# Minibinder substitutions against an Exiguobacterium spore coat protein

The target was a spore coat protein from Exiguobacterium.

Target sequence: MKAQEILREIEKIYYWDARVLGFDCRYFGDEVLLIIEEENENYHHQIEFLGCIKVDISAPLDDRIVPVRELSRLQLPYFMHDVSITSYVLEETEVFVCNLIFPPASAEIHFTKIRIGKEYH

Starting binder: MKKFSKGMKRFAIFLYDRYDARYPDLDEEDLVDAALDKFERQWKGATGESLDSDEREALREALEEYYVFDREARQ

Co-folded model of the target and the binder:
């Protein structure tokens, strides 16, 4: 699967300006789960970055009044601004790089497989 | 980026509410300015770009409208 194909699959979500409901780094950085709000459906979008070898997130809020875990999903200020996908080869394995811009945060995720689905509610 | 992005407006209001809670004695101009300045720093940190003057003015107008709405709701 090529980086351009991955980006096209992500872009089918129409993620621009959508609220980010979750960003979870799991299994010691092996997987990242990203949840993007869909306002008019009984589901939200779920993107799983699998076989991750680097997960870097910048969360620059430095004077928070309450921990983010105390915010309801409707109170979250994070929203999708931009997604880019590039790739490189590491030891004969293609590795993809997603750069996510979802102000106030941004992330860089190096992964080998992606799964796009839905979180029903 | 468009000047009426719901995401940008929501984030600006988030910052406004935090500054209003933390510094309750700020007048409207100072509160709106503080929220916009913080927004611009956070925006640049996430995107690598500064707001242009049209974007900043659109956000200021949104926050000024929110200020009036918020104060009326408290009465």
């Amino acid at each position: 699967m090529k980086a351009q194909e991955i980006l096209r699959e992500i872009e089918k979500i129409y993620y621009w300006d959508a609220r980010v409901l979750g960003f979870d780094c799991r299994y010691f950085g092996d997987e990242v789960l990203l949840i993007i709000e869909e306002e008019n459906e009984n589901y939200h979008h779920q993107i799983e970055f699998l076989g991750c070898i680097k997960v870097d997130i910048s969360a620059p809020l430095d004077d928070r009044i309450v921990p983010v875990r105390e915010l309801s999903r409707l109170q979250l200020p994070y929203f999708m601004h931009d997604v880019s996908i590039t790739s490189y080869v590491l030891e004969e394995t293609e590795v993809f790089v997603c750069n996510l811009i979802f102000p106030p945060a941004s992330a860089e995720i190096h992964f080998t497989k992606i799964r796009i689905g839905k979180e029903y509610h | 980026m468009k000047k009426f992005s719901k995401g940008m407006k929501r984030f600006a209001i988030f910052l406004y509410d935090r500054y209003d809670a933390r510094y309750p004695d700020l007048d409207e101009e100072d509160l709106v300015d503080a929220a916009l300045d913080k927004f611009e720093r956070q925006w640049k940190g996430a995107t690598g770009e500064s707001l242009d003057s049209d974007e900043r003015e659109a956000l200021r107008e949104a926050l000024e409208e929110y200020y009036v709405f918020d104060r009326e709701a408290r009465q």

All structures and binding effects here were predicted from computer models, not measured.

## 1. K38R

The starting design served as the first template, meaning the best binder so far. Its K38, in helix 2, formed a salt bridge with target D62. K38R was predicted to weaken binding greatly, and the mutant was dropped. No reliable bound arrangement emerged. Arginine keeps the positive charge, so its bulkier tip may have fitted poorly, but there were no contacts to confirm this.

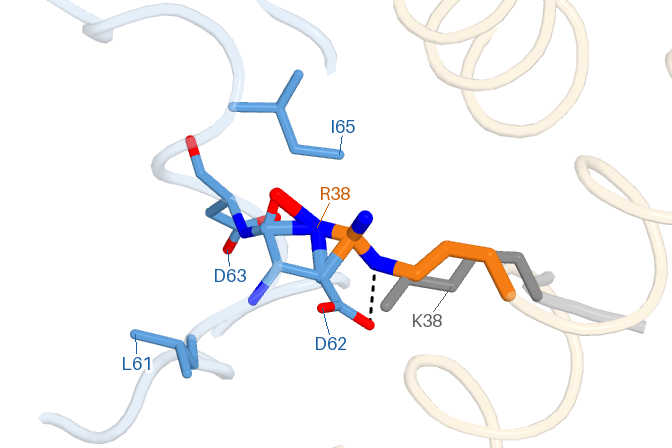
Binder K38R beside target L61, D62 and D63, with the old side chain gray, the new one orange and target residues blue. These views use one predicted model apiece and draw its polar contacts as dashes; a bond that most other predictions lack is treated as absent in the text.

## 2. R18P+A46H

Binder R18, in helix 1, made a salt bridge and a backbone hydrogen bond with target D63 and rested against I65. Binder A46, in helix 2, touched target P103. Versus the template, the pair was predicted to bind worse and was discarded.

P18 made no lasting contact, while H46 reached target P103, P104 and A105, hydrogen bonding to the P104 backbone. The binder shifted, and its Q42 lost hold of target P60 and P104. Proline may have distorted helix 1, or histidine may have crowded the interface.

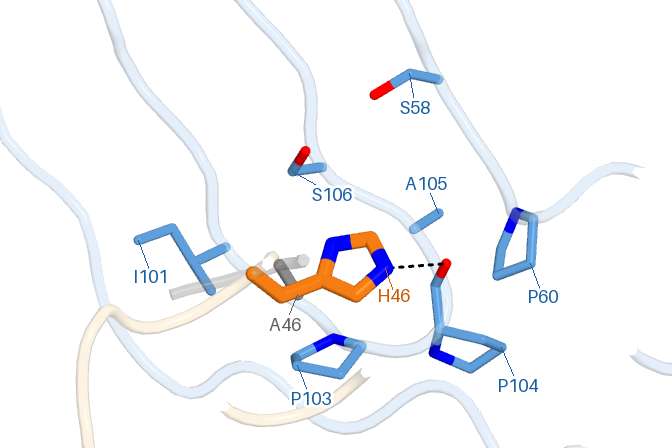
Binder A46H near target P103, P104 and A105.

## 3. K6E+R10F

In helix 1, binder K6 formed a salt bridge with target E39 and a backbone hydrogen bond with D17. Binder R10 lay against the similarly charged target R19. Introduced into the template, K6E+R10F produced a large predicted loss in binding and was rejected.

The complex could not be modelled with confidence. Exchanging two positive side chains for an acid and an aromatic ring plausibly suited the acidic D17 and E39 poorly, though neither substitution was tested alone.

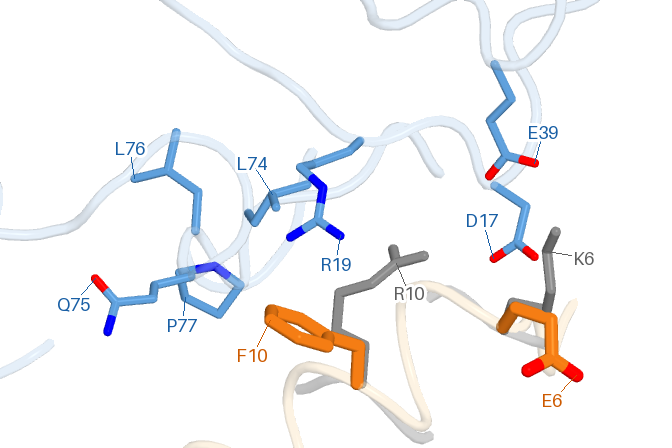
Binder K6E+R10F laid onto the template's pose, near target D17, R19 and E39.

## 4. M8S

Binder M8, in helix 1, packed against target F79. M8S came out far behind the template in predicted binding, so methionine stayed. The mutant had no dependable docked position. Serine is short and polar, and probably could not replace the flexible hydrophobic chain that covered the F79 ring.

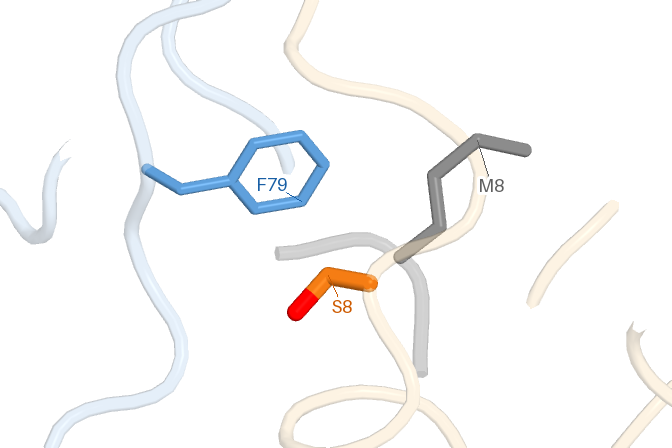
Binder M8S laid onto the template's pose, beside target F79.

## 5. R18Q

Binder R18 still held target D63 and leaned on I65. With R18Q, the binder was expected to bind more strongly, and this mutant became the template.

Q18 packed against target R64 and I65 and hydrogen bonded to the I65 backbone. Binder Y19 gained a hydrogen bond to target D63 and binder A21 reached I65, although binder K6 lost its salt bridge. A shorter, neutral side chain that suits a helix may have let this stretch settle better against the target loop.

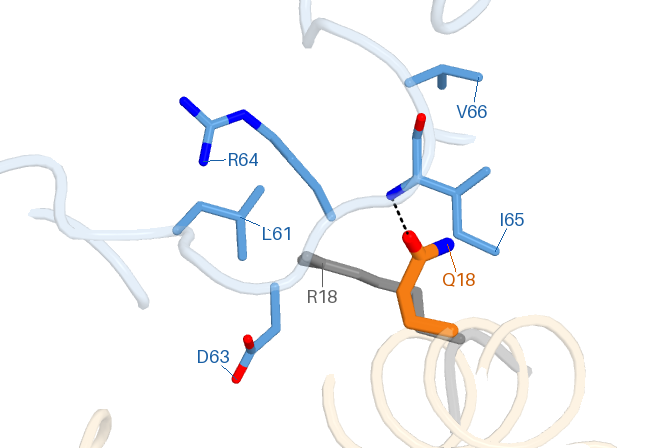
Binder R18Q beside target D63, R64 and I65.

## 6. R22K

In the new template, binder R22 in helix 1 touched target D63, formed a salt bridge with it, and hydrogen bonded to the D63 and R64 backbone. R22K left predicted binding about as it was and was not kept.

K22 retained only the salt bridge, while binder K6 recovered its own with target E39. The charge at position 22 may have mattered more than arginine's additional hydrogen bonds.

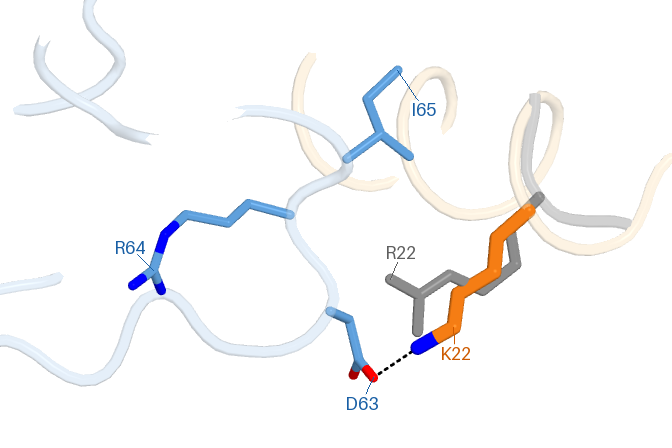
Binder R22K near target D63, R64 and I65.

## 7. K6N+F14R

Binder K6 made a backbone hydrogen bond with target D17, and binder F14, in helix 1, nestled against target L61, L71 and P77. Compared with the template, K6N+F14R was predicted to bind far worse and was set aside.

No trustworthy complex emerged. Putting a charge on a hydrophobic patch close to target R19 was a plausible cause, but K6N could also have contributed.

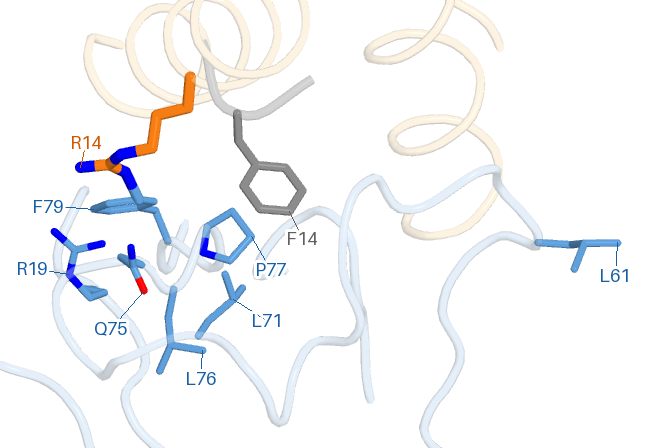
Binder F14R near target R19, L61, L71 and P77.

## 8. F14Y+K38D

Binder F14 covered that same hydrophobic patch, and binder K38 now formed salt bridges with target D62 and D63. Together, F14Y+K38D produced a predicted gain in binding, and both entered the template.

Y14 stayed against target P77 and added a hydrogen bond to R64. D38 sat near target D62, an unfavorable pairing on its face. Elsewhere, binder R41 hydrogen bonded to the target L61 backbone and binder R22 packed against I65, while binder Y19 and Q42 lost hydrogen bonds.

Tyrosine's combination of ring and hydroxyl offered a reasonable explanation, but the credit could not be divided. The K38 salt bridges were evidently dispensable in this setting.

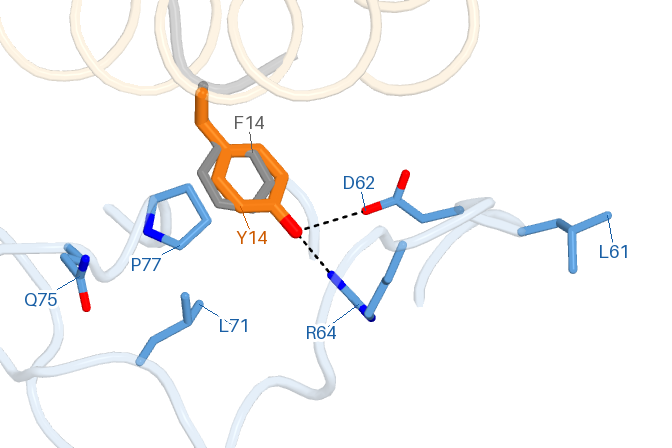
Binder F14Y near target R64, L71 and P77.

## 9. L51I

Binder L51 sat in a loop with no persistent target contact. L51I came out roughly level with the template in predicted binding and was not adopted. I51 also stayed clear of the target, so this conservative swap probably had little to affect.

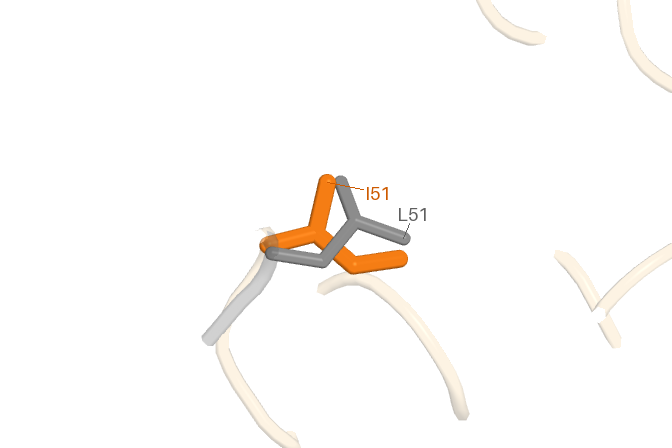
Binder L51I, with no target residue close enough to draw.

## 10. M8F+R10K

Binder M8 rested on target F79, while binder R10 lay against R19 and now formed a salt bridge with E39. Carrying M8F+R10K, the binder was expected to bind less strongly, so the template stood.

F8 spread across target W16, D17, F79 and H81. K10 kept the salt bridge, remained near R19 and touched F79. Binder K2 and F11 gained contacts too, but binder W43 lost target F79. The rigid ring at position 8 may have displaced a better packing arrangement, although a cost from R10K could not be excluded.

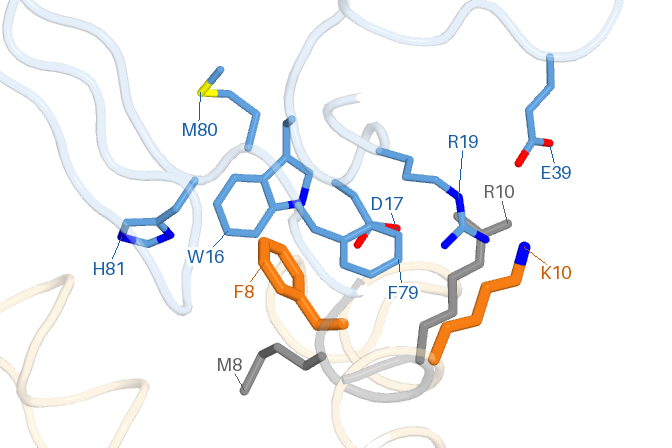
Binder M8F+R10K near target W16, D17, E39, F79 and H81.

## 11. F11L

Binder F11, in helix 1, packed against target P104. F11L was predicted to strengthen binding and was carried into the template.

L11 touched target P77, F79, P103 and P104. Binder Q42 also gained P104 while letting go of D62. The smaller, branched leucine probably fitted among these rings better than a flat phenylalanine, and since it was the only substitution, the gain could be assigned to it.

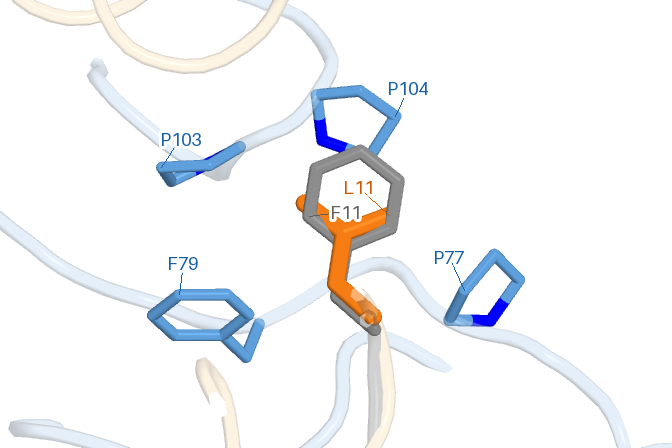
Binder F11L among target P77, F79, P103 and P104.

## 12. W43F

Binder W43, in helix 2, lay against target F79, H81 and P103. Versus the template, W43F was predicted to bind about equally well, and tryptophan was retained.

F43 kept H81 and P103 but lost F79. Binder T47 reached target H81 and I101, and binder Q42 regained a hydrogen bond to D62, which may have compensated for the smaller ring.

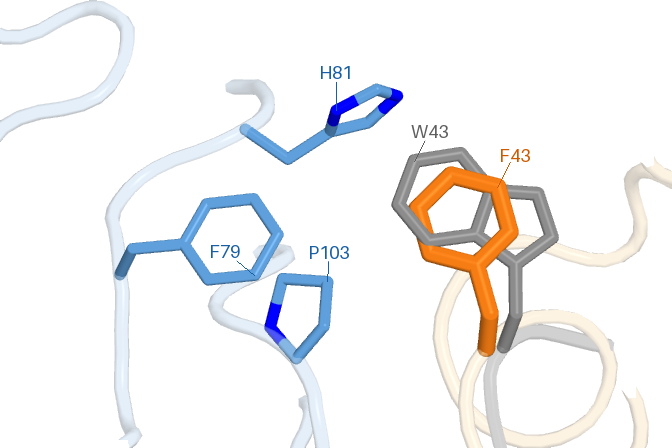
Binder W43F beside target F79, H81 and P103.

## 13. A46F

Binder A46 sat against target P103 and P104. Placed in the template, A46F produced a large predicted loss in binding and was rejected.

F46 touched a broad area, including target P60, I101 and P103 through S106. On helix 1, binder Q18 gained contacts, but A21 lost target I65 and R22 lost its hydrogen bond to the R64 backbone. As may have happened with histidine, a bulky ring here probably wedged the binder out of its preferred position.

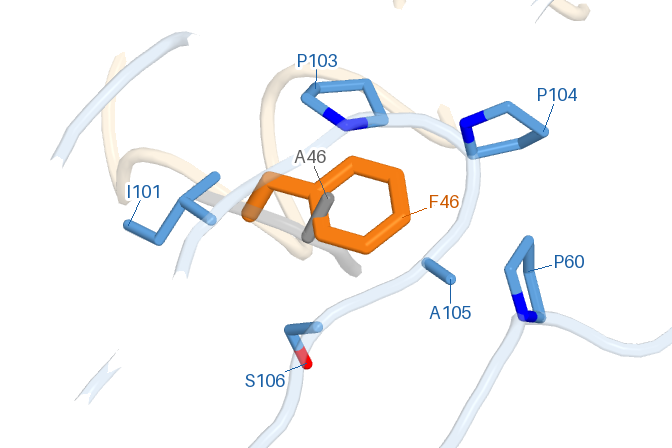
Binder A46F near target P60, I101, P103, P104, A105 and S106.

## 14. L15F+R41I

Binder L15, in helix 1, only grazed target D62. Binder R41, in helix 2, hydrogen bonded to the target L61 backbone. The pair fell behind the template in predicted binding and was dropped.

Neither new residue held a stable target contact. Binder Y14 and R22 lost their hydrogen bonds to target R64, and binder A21 lost I65. Isoleucine's side chain cannot donate a hydrogen bond, which may have loosened the grip on this loop, though F15 could also have disturbed the binder's packing.

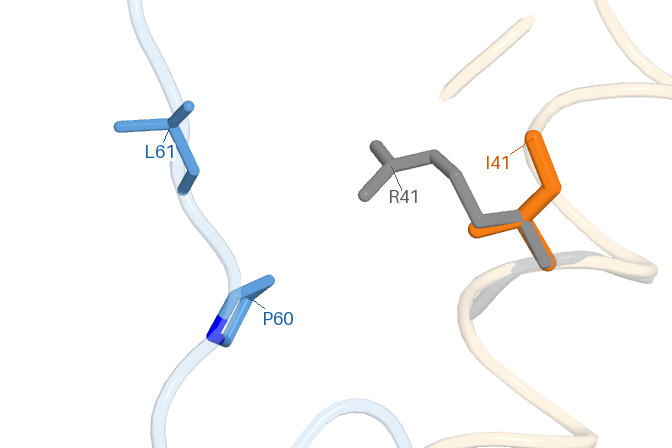
Binder R41I near target P60 and L61.

## 15. I13V

Binder I13, in helix 1, had no regular contact with the target. With I13V, the binder was expected to bind about as strongly, and the template was unchanged. V13 also made no contact. Binder R10 lost its salt bridge with target E39 and binder A21 lost I65, suggesting that neither interaction was decisive.

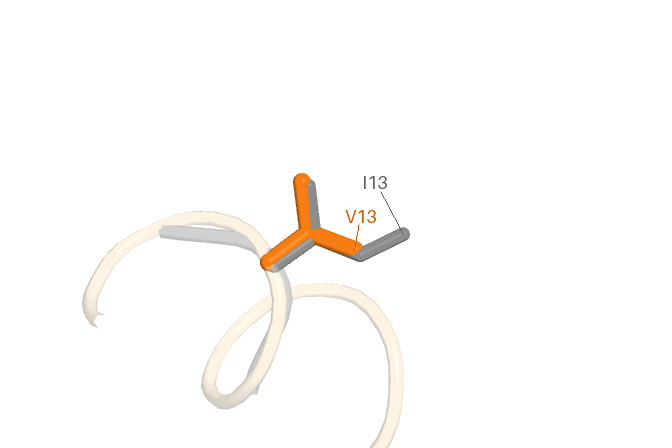
Binder I13V, with no target residue near enough to show.

## 16. Y14R+Q42K

Binder Y14 hydrogen bonded to target R64 and packed against L71 and P77. Binder Q42, in helix 2, touched target P60 and P104. Y14R+Q42K was predicted to weaken binding and was not kept.

R14 retained the packing but lost the hydrogen bond. K42 added a salt bridge with target D62, while binder R22 lost its backbone hydrogen bonds and its contact with I65. Both mutants with R14 fared poorly, suggesting a mismatch with this hydrophobic patch flanked by arginines, but each carried a second substitution.

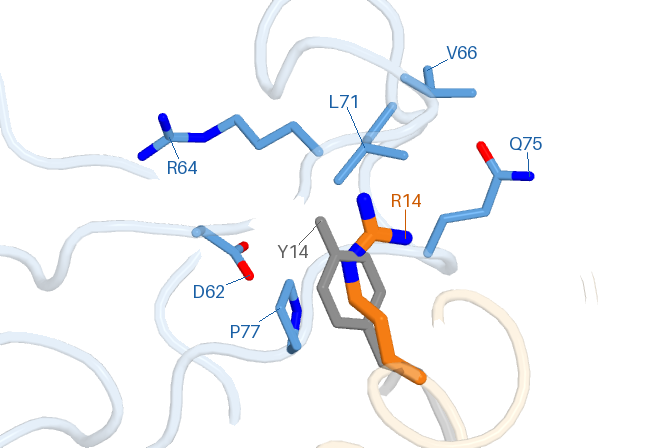
Binder Y14R near target R64, L71 and P77.

## 17. R22K

In this template, binder R22 formed a salt bridge with target D63, hydrogen bonded to the D63 and R64 backbone, and packed against I65. Relative to the template, R22K was predicted to bind about equally well, so arginine stayed. K22 preserved everything except the R64 hydrogen bond, again suggesting that either long, positive side chain would serve.

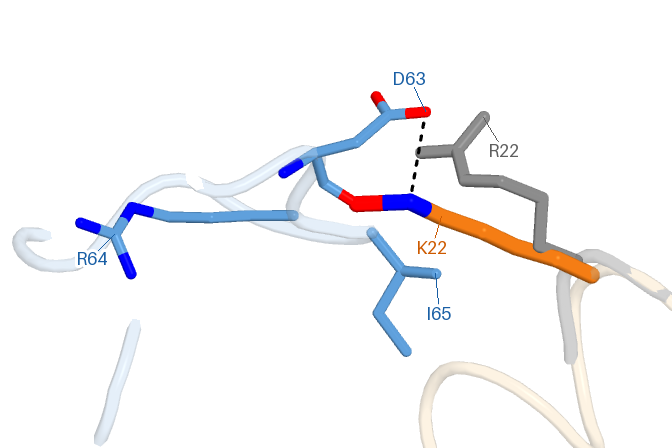
Binder R22K beside target D63, R64 and I65.

## What the predictions favored

The best design was the template reached at mutant 11, carrying F11L+F14Y+R18Q+K38D. It was predicted to bind far better than the start, with a confidently modelled interface.

Final binder: MKKFSKGMKRLAIYLYDQYDARYPDLDEEDLVDAALDDFERQWKGATGESLDSDEREALREALEEYYVFDREARQ

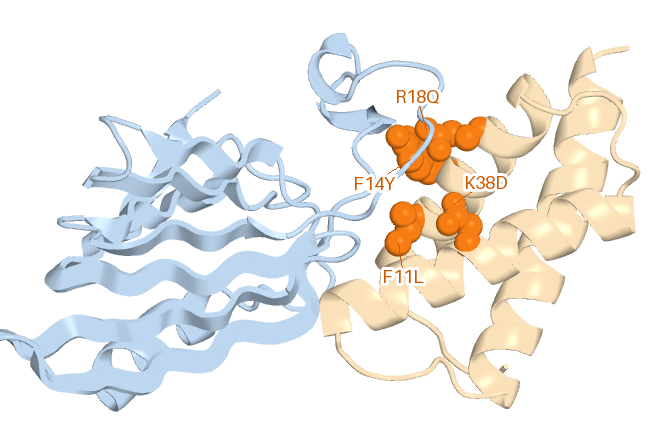
The final complex, with the target pale blue, the binder pale orange and the substituted side chains as orange spheres.

The predictions favored well-fitted hydrophobic side chains over target P77, F79, H81, P103 and P104: methionine at binder position 8, leucine at 11, tryptophan or phenylalanine at 43, and a small alanine at 46. Position 14 suited an aromatic ring, with tyrosine also reaching target R64.

Along the target loop from P60 to I65, they favored glutamine at binder position 18, which hydrogen bonded to D62 in the final model, and arginine or lysine at 22 for D63. Binder R41 and Q42 looked worth retaining, as did K6 and R10 near target D17 and E39, though these were only changed in pairs. D38 was accepted alongside Y14, with no evidence that it helped alone.

The predictions argued against serine at binder position 8, arginine at 38 and bulky rings at 46, and less firmly against phenylalanine at 8, arginine at 14 and proline at 18. Extra contacts often came with weaker predicted binding, so the side chains to prefer were those that fitted without unseating the rest of the binder.